# Mutating a nanobody against a UPF0033 domain protein

The target is a UPF0033 domain-containing protein from Alphaproteobacteria.

Target sequence: MTQIPSFDYRGLKCPLPVLKARRALSQLTAGQEAEFLADDPASPLDMSHFCEAEGHHLASSDEVDGYFVYHIIKGDKA

Starting nanobody, numbered sequentially rather than by an antibody scheme: QVQLVESGGGLVQAGGSLRLSCAASGSISFVYSEGWYRQAPGKQRELVATISFAGITEYADSVKGRFTISRDNAKNTVYLQMNSLKPEDTAVYYCRHIIYDDEDEYDYWGQGTQVTVSS

Structure prediction before any mutation:
């Protein structure tokens, strides 16, 4: 079982979860997956747009008990 | 740093149209919000329109249905299309960008462009 890195950005206001996710993904290679947690209600739209704009794949987006869990696969474009 | 340059202002008859442009130049890292504000003589500066990073637009009630904000990320330019102009739209229009460099927030303003609507 391959463990993917997990980054907890709960408590941070947008756009900070996106900015931190962008930096975390810049340290990965294309095809690698990472998990991100956030609880700002604006984060689903910001994360979706970020992935589309920078060429990442938003593999899943789940709401869990007042926060969100994102799985993002780093694309080639970044 | 970042410079914002507005253009497209001028004198127009009521009912007419203008398109404002705001070109951003310099060290542009992460643009989180772009918008237009206006200030008429003797009044406080007021919000006209904004567009967020995610593409969510917001408008002042007084301009809804008449004004449209849009952006061209390739040109680092944001636009305000102003239709059905009224004399009460007369003001200096300012471009504003909220830009993040790393986690630091910076608030940039243009110099303003005059819009005058004659009745």
């Amino acid at each position: 079982m391959t463990q993917i890195p997990s980054f907890d950005y709960r408590g941070l206001k947008c756009p900070l979860p996106v900015l931190k996710a962008r930096r975390a993904l810049s340290q990965l290679t294309a095809g690698q997956e990472a998990e991100f947690l956030a609880d700002d209600p604006a984060s689903p739209l910001d994360m979706s747009h970020f992935c589309e704009a920078e060429g990442h794949h938003l593999a899943s987006s789940d709401e869990v008990d007042g926060y969100f869990v994102y799985h993002i696969i780093k694309g080639d474009k970044a | 740093q970042v410079q914002l340059v507005e253009s497209g202002g001028g004198l127009v008859q009521a009912g007419g149209s203008l398109r404002l442009s705001c070109a951003a130049s310099g060290s542009i890292s992460f643009v989180y919000s772009e918008g237009w504000y206006r200030q008429a003589p003797g009044k406080q500066r007021e919000l006209v329109a904004t567009i967020s990073f995610a593409g969510i637009t917001e408008y002042a009630d007084s301009v809804k249905g008449r004004f449209t904000i849009s952006r061209d990320n390739a040109k680092n330019t944001v636009y305000l299309q102003m239709n059905s102009l009224k004399p009460e739209d007369t003001a200096v229009y300012y471009c504003r960008h909220i830009i993040y460099d790393d986690e630091d927030e910076y608030d940039y303003w243009g110099q303003g462009t005059q819009v005058t609507v004659s009745s």

All structures and binding effects here are computed, and none has been tested experimentally.

## Aspartate in place of Ser29

The binder's Ser29, in CDR1, only grazes the target's Arg22. Compared with the starting design, our incumbent, predicted binding is worse. The variant has no reliable pose, so contacts cannot explain why an acid near an arginine fails to help.

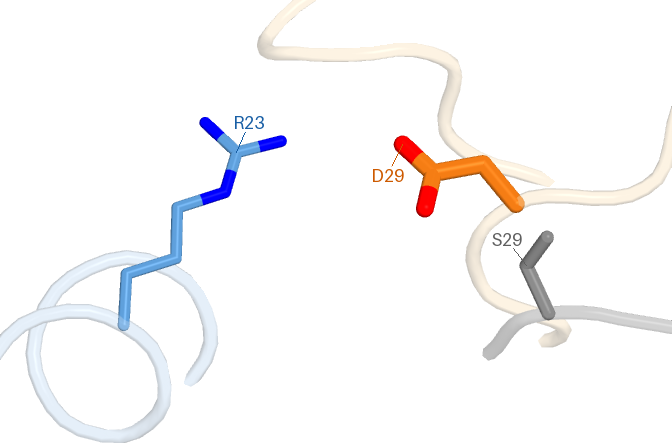
Aspartate in place of Ser29 near target Arg23, with the old side chain gray, the new one orange and the target blue. These views use one predicted model apiece and draw its polar contacts as dashes; the text follows the consensus of the predictions, so the two can differ.

## Leucine in place of Tyr32, phenylalanine in place of Ile56

The binder's Tyr32 rests against target Cys14 and Pro15 and hydrogen-bonds to Asp46, while Ile56 brushes target Leu45. This form is predicted to grip less tightly, and its placement is uncertain. Leucine lacks tyrosine's ring and hydroxyl, but either mutation could be responsible.

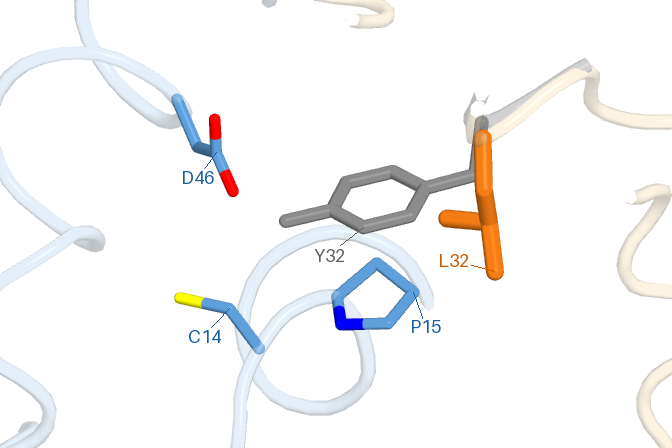
Leucine in place of Tyr32, overlaid on the earlier pose, with target Cys14, Pro15 and Asp46.

## Tyrosine in place of Ser29, tryptophan in place of Phe30, lysine in place of Ala54

The binder's Phe30 covers target Pro15, Val18, Leu19 and Arg22. Ser29 skims that arginine, and Ala54 meets target Leu45. The variant shows reduced predicted binding, with no dependable pose. All three side chains grow, so crowding is one possible cause.

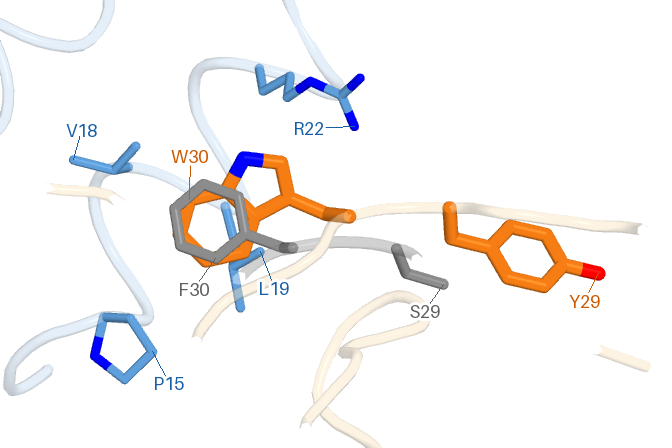
Tryptophan in place of Phe30 and tyrosine in place of Ser29, with target Pro15, Val18, Leu19 and Arg22.

## Arginine in place of Phe30

Here the binder's Phe30 changes alone, on its largely hydrophobic patch. Against the target, this form is expected to perform worse than the incumbent. Its contacts are unresolved, but a positive charge probably suits neither that greasy surface nor the target's nearby Arg22.

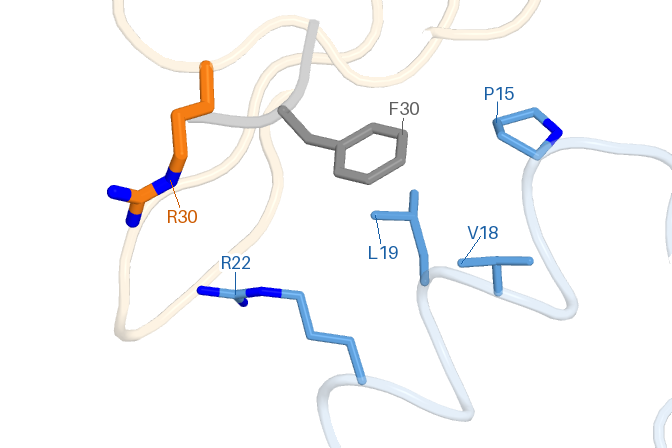
Arginine in place of Phe30, with target Pro15, Val18, Leu19 and Arg22.

## Leucine in place of Phe53, glutamine in place of Tyr100

In CDR2, Phe53 lies against target Asp46, His49 and Phe50, with a backbone hydrogen bond to His49. In CDR3, Tyr100 covers target Pro15 and Leu19. The prediction comes out worse than the incumbent's, without a clear pose. Losing two broad rings plausibly costs packing.

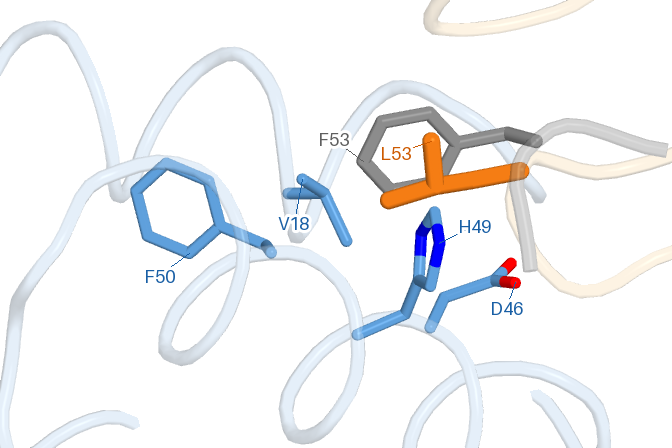
Leucine in place of Phe53, with target Val18, Asp46, His49 and Phe50.

## Tryptophan in place of Tyr32, tyrosine in place of Phe53 and Glu103

The binder's Tyr32 touches target Cys14, Pro15 and Asp46, and Phe53 touches target Asp46, His49 and Phe50. Glu103 leans on target Leu16 and Lys20, forming a salt bridge with the lysine. This form is predicted to grip more tightly and becomes the incumbent.

Trp32 keeps the same neighbors, trading the hydrogen bond to Asp46 for packing, and Tyr53 preserves phenylalanine's contacts. Tyr103 gives up the salt bridge but adds target Leu19. Broader aromatic coverage may outweigh the lost polar bonds, though no single mutation can claim the gain.

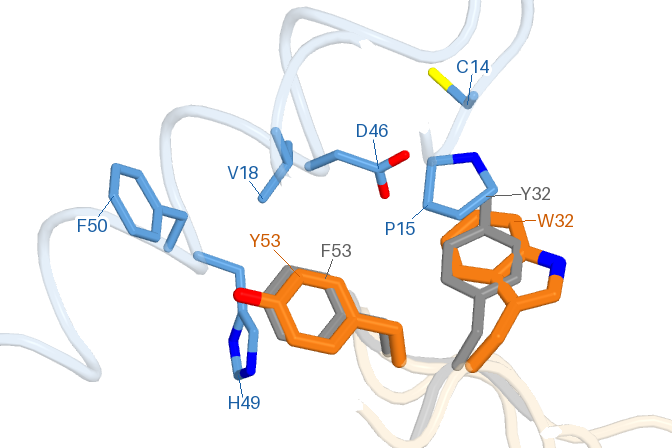
Tyrosine in place of Phe53 and tryptophan in place of Tyr32, with target Cys14, Pro15, Asp46, His49 and Phe50.

## Aspartate in place of Phe30, alanine in place of Trp32, tryptophan in place of Asp102

The binder's Phe30 and Trp32 share target Pro15, while Asp102 forms a salt bridge with target Arg23. The variant shows sharply reduced binding in the model and cannot be placed reliably. Removing both rings and a charge pair probably weakens several attachments at once.

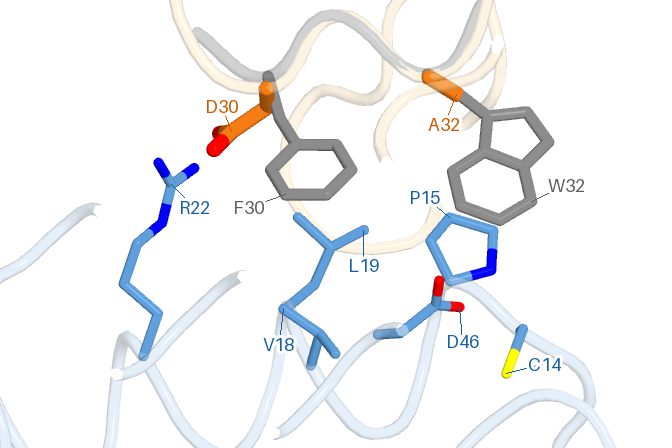
Aspartate in place of Phe30 and alanine in place of Trp32, overlaid on the earlier pose, with target Pro15, Leu19 and Asp46.

## Methionine in place of Tyr100, glycine in place of Asp102

The binder's Tyr100 sits on target Pro15 and Leu19, and Asp102 pairs with target Arg23. This form is expected to perform far worse than the incumbent. No trustworthy pose emerges, but glycine cannot make the salt bridge and may loosen CDR3 just as it loses a ring.

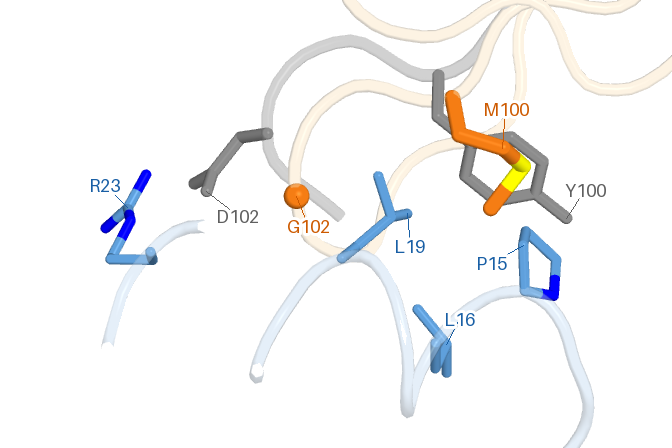
Methionine in place of Tyr100 and glycine in place of Asp102, overlaid on the earlier pose, with target Pro15, Leu19 and Arg23.

## Histidine in place of Trp32, lysine in place of Ala54, methionine in place of Tyr100

The binder's Trp32 and Tyr100 both contact target Pro15, while Ala54 now lightly touches target Asp46 and His49. Relative to the incumbent, predicted binding is far worse, and the geometry is unsettled. Thinner coverage of the proline could contribute, as could lysine's bulk.

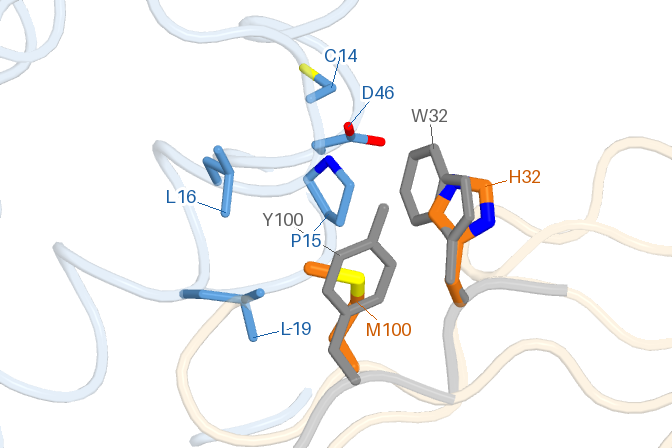
Histidine in place of Trp32 and methionine in place of Tyr100, overlaid on the earlier pose, with target Pro15, Leu19 and Asp46.

## Tyrosine in place of Phe30 and Trp32

The binder's Phe30 occupies the patch around target Val18, and Trp32 spans target Cys14, Pro15 and Asp46. This form is predicted to grip far less tightly, with no convincing pose. Both positions remain aromatic, which suggests that ring size or polarity matters too.

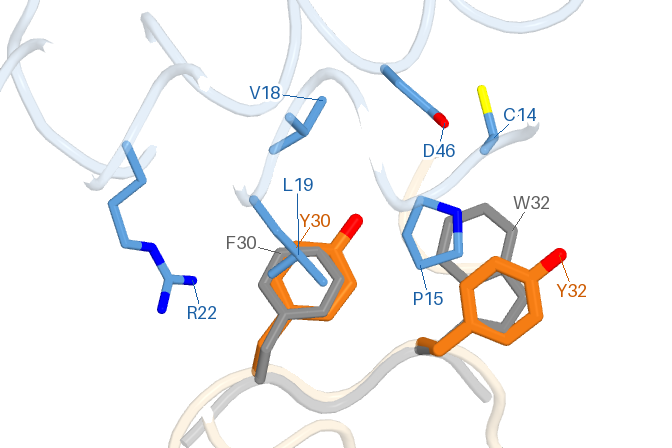
Tyrosine in place of Phe30 and Trp32, with target Cys14, Pro15, Val18, Leu19 and Asp46.

## Lysine in place of Ser29, threonine in place of Phe30, aspartate in place of Tyr53

The binder's Ser29 and Phe30 both reach target Arg22, and Tyr53 lies along target Asp46, His49 and Phe50. The variant shows greatly reduced predicted binding. Its pose is uncertain, but besides losing two rings it may bring like charges together at target Arg22 and Asp46.

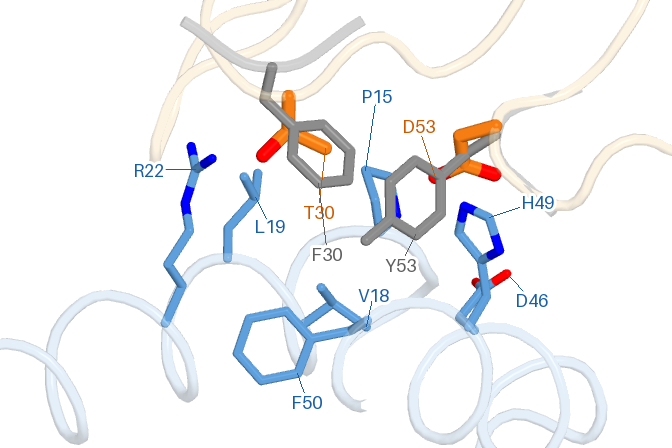
Aspartate in place of Tyr53 and threonine in place of Phe30, overlaid on the earlier pose, with target Val18, Arg22, Asp46 and His49.

## Aspartate in place of Ser29, on the current incumbent

The binder's Ser29 still makes only glancing contact with target Arg22. This form is expected to perform better than the incumbent and replaces it.

Asp29 forms a salt bridge with that arginine, which binder Phe30 stops touching. The new charge pair probably explains the gain. The same mutation hurt the starting design, so it may pay off only once the surrounding aromatics hold the loop in position.

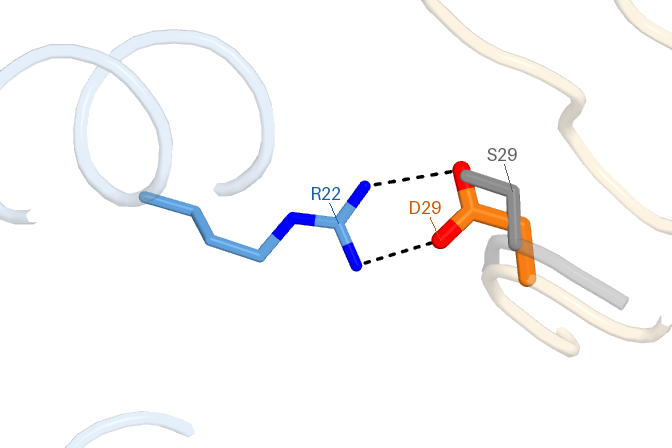
Aspartate in place of Ser29, with target Arg22.

## Tyrosine in place of Asp29

The binder's Asp29 holds the salt bridge to target Arg22. Set against the incumbent, the prediction is worse. Tyr29 makes a backbone hydrogen bond to the arginine instead, apparently a poor substitute for an opposite charge.

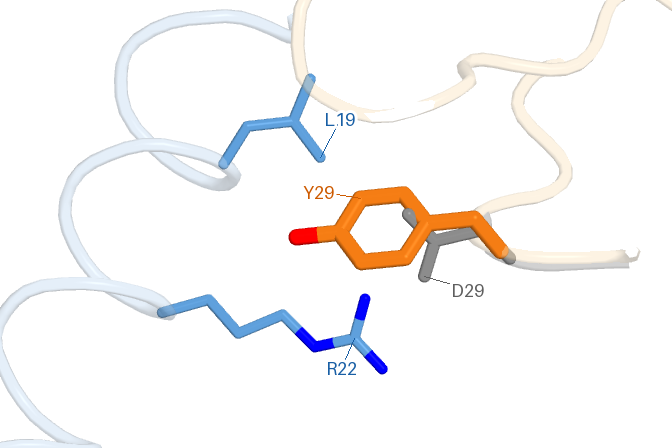
Tyrosine in place of Asp29, with target Leu19 and Arg22.

## Tyrosine in place of Trp32, histidine in place of Tyr53

The binder's Trp32 and Tyr53 both press against target Asp46. This form is predicted to grip much less tightly, and no firm pose results. Both rings shrink, which may leave that part of the target poorly covered.

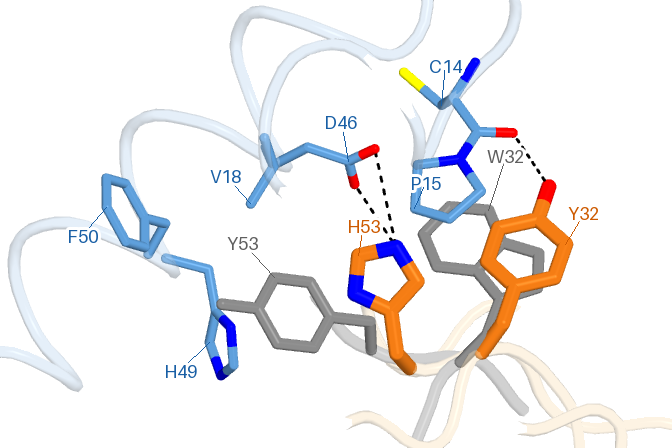
Histidine in place of Tyr53 and tyrosine in place of Trp32, with target Pro15, Asp46, His49 and Phe50.

## Glycine in place of Asp29, tryptophan in place of Tyr103

The binder's Asp29 pairs with target Arg22, while Tyr103 rests on target Leu16, Leu19 and Lys20. The variant shows much weaker computed binding, with unresolved contacts. Glycine forfeits the charge pair, and tryptophan may fit poorly, but their effects cannot be separated.

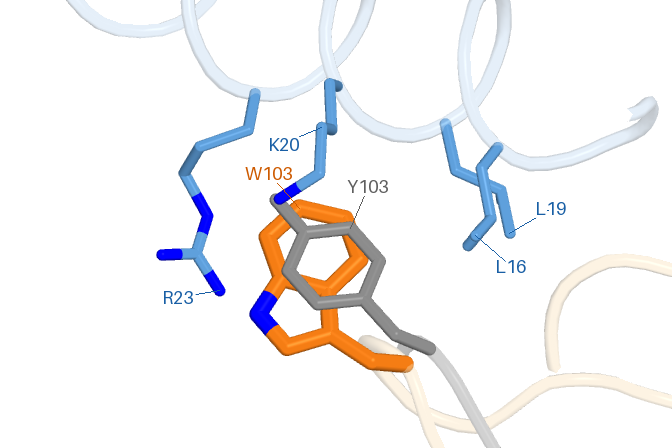
Tryptophan in place of Tyr103, with target Leu16, Leu19, Lys20 and Arg23.

## Aspartate in place of Trp32

The binder's Trp32 stretches across target Cys14, Pro15 and Asp46. This form is expected to perform far worse than the incumbent. Although it lacks a reliable pose, the likely cause is replacing a broad packing surface with a small acid that the target's Asp46 would repel.

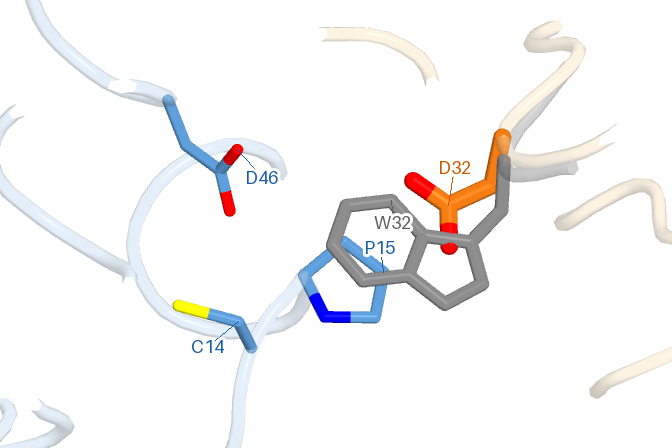
Aspartate in place of Trp32, overlaid on the earlier pose, with target Cys14, Pro15 and Asp46.

## Valine in place of Ser33, arginine in place of Ser52

Neither binder serine makes consistent contact with the target. Compared with the incumbent, predicted binding is better, and both mutations carry forward.

Arg52 forms a salt bridge with target Asp46, while Val33 still has no steady partner there. The charge pair is an appealing explanation, but valine could also help by shaping CDR1, and neither is tested alone.

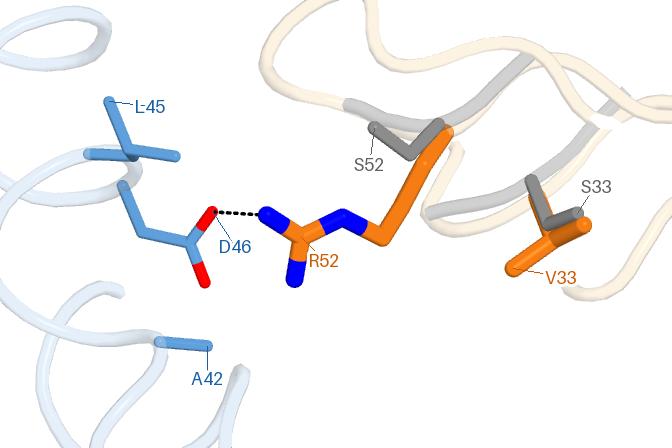
Arginine in place of Ser52 and valine in place of Ser33, with target Ala42, Leu45 and Asp46.

## Methionine in place of Phe30, tyrosine in place of Trp32, glutamate in place of Tyr103

The binder's Phe30 covers target Pro15, Val18 and Leu19; Trp32 covers target Cys14, Pro15 and Asp46; and Tyr103 covers target Leu16, Leu19 and Lys20. This form is predicted to grip far less tightly.

Met30 retains only target Leu19, and Tyr32 only target Pro15. Glu103 meets target Leu12 and Leu16 without regaining its salt bridge, and binder Asp29 loses its own. Weaker packing seems to unsettle even an unmutated neighbor.

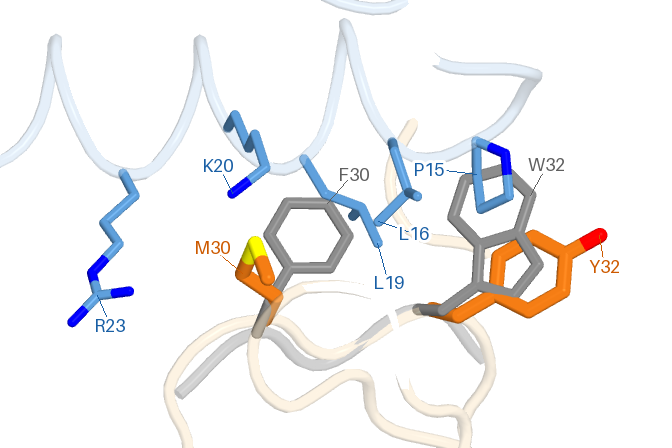
Methionine in place of Phe30 and tyrosine in place of Trp32, with the old binder overlaid on the new pose beside target Pro15, Leu16 and Leu19.

## Valine in place of Phe30, methionine in place of Arg52

The binder's Phe30 lies on target Pro15, Val18 and Leu19, and Arg52 pairs with target Asp46. The variant shows greatly reduced predicted binding and no dependable pose. Valine probably reaches less of the patch, and neutral methionine cannot keep the salt bridge.

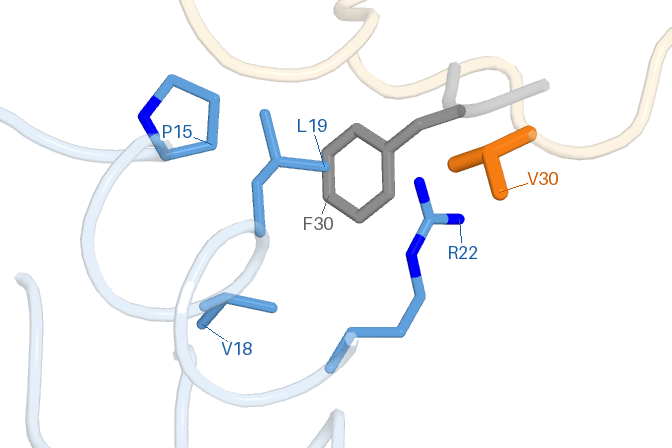
Valine in place of Phe30, overlaid on the earlier pose, with target Pro15, Val18, Leu19 and Arg22.

## The resulting nanobody

The best design differs from the start by carrying Asp29, Trp32, Val33, Arg52, Tyr53 and Tyr103. Its predicted binding is far better, with moderate confidence in the modeled interface.

Final sequence: QVQLVESGGGLVQAGGSLRLSCAASGSIDFVWVEGWYRQAPGKQRELVATIRYAGITEYADSVKGRFTISRDNAKNTVYLQMNSLKPEDTAVYYCRHIIYDDYDEYDYWGQGTQVTVSS

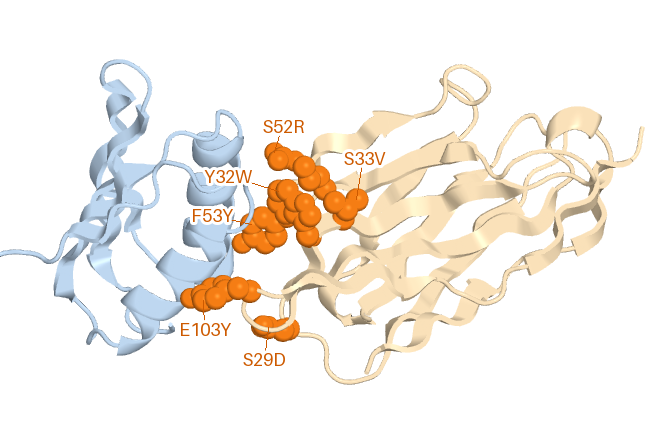
The whole final complex, with the target pale blue, the binder pale orange and the mutated side chains as orange spheres.

## What this target wants from a binder

The predictions favor an aromatic core. The binder's Phe30, Trp32 and Tyr100 gather around target Pro15, its Tyr103 covers target Leu16, Leu19 and Lys20, and its Tyr53 meets target Val18, Asp46, His49 and Phe50. Beside them, the binder's nonpolar Ala54 and Ile56 rest on target Leu45.

Around that core, they favor complementary charges: Asp29 for target Arg22, Asp102 for target Arg23 and Arg52 for target Asp46. Context matters, since Asp29 helps only after the aromatic mutations are in place.

They disfavor charge within the core, most clearly arginine at binder position 30 and aspartate at 32. Every variant that replaces Phe30, Trp32 or Tyr100, or shrinks residue 53, also fares worse. Most of those carry several mutations, so the predictions support keeping the aromatic set intact more firmly than they rank its members.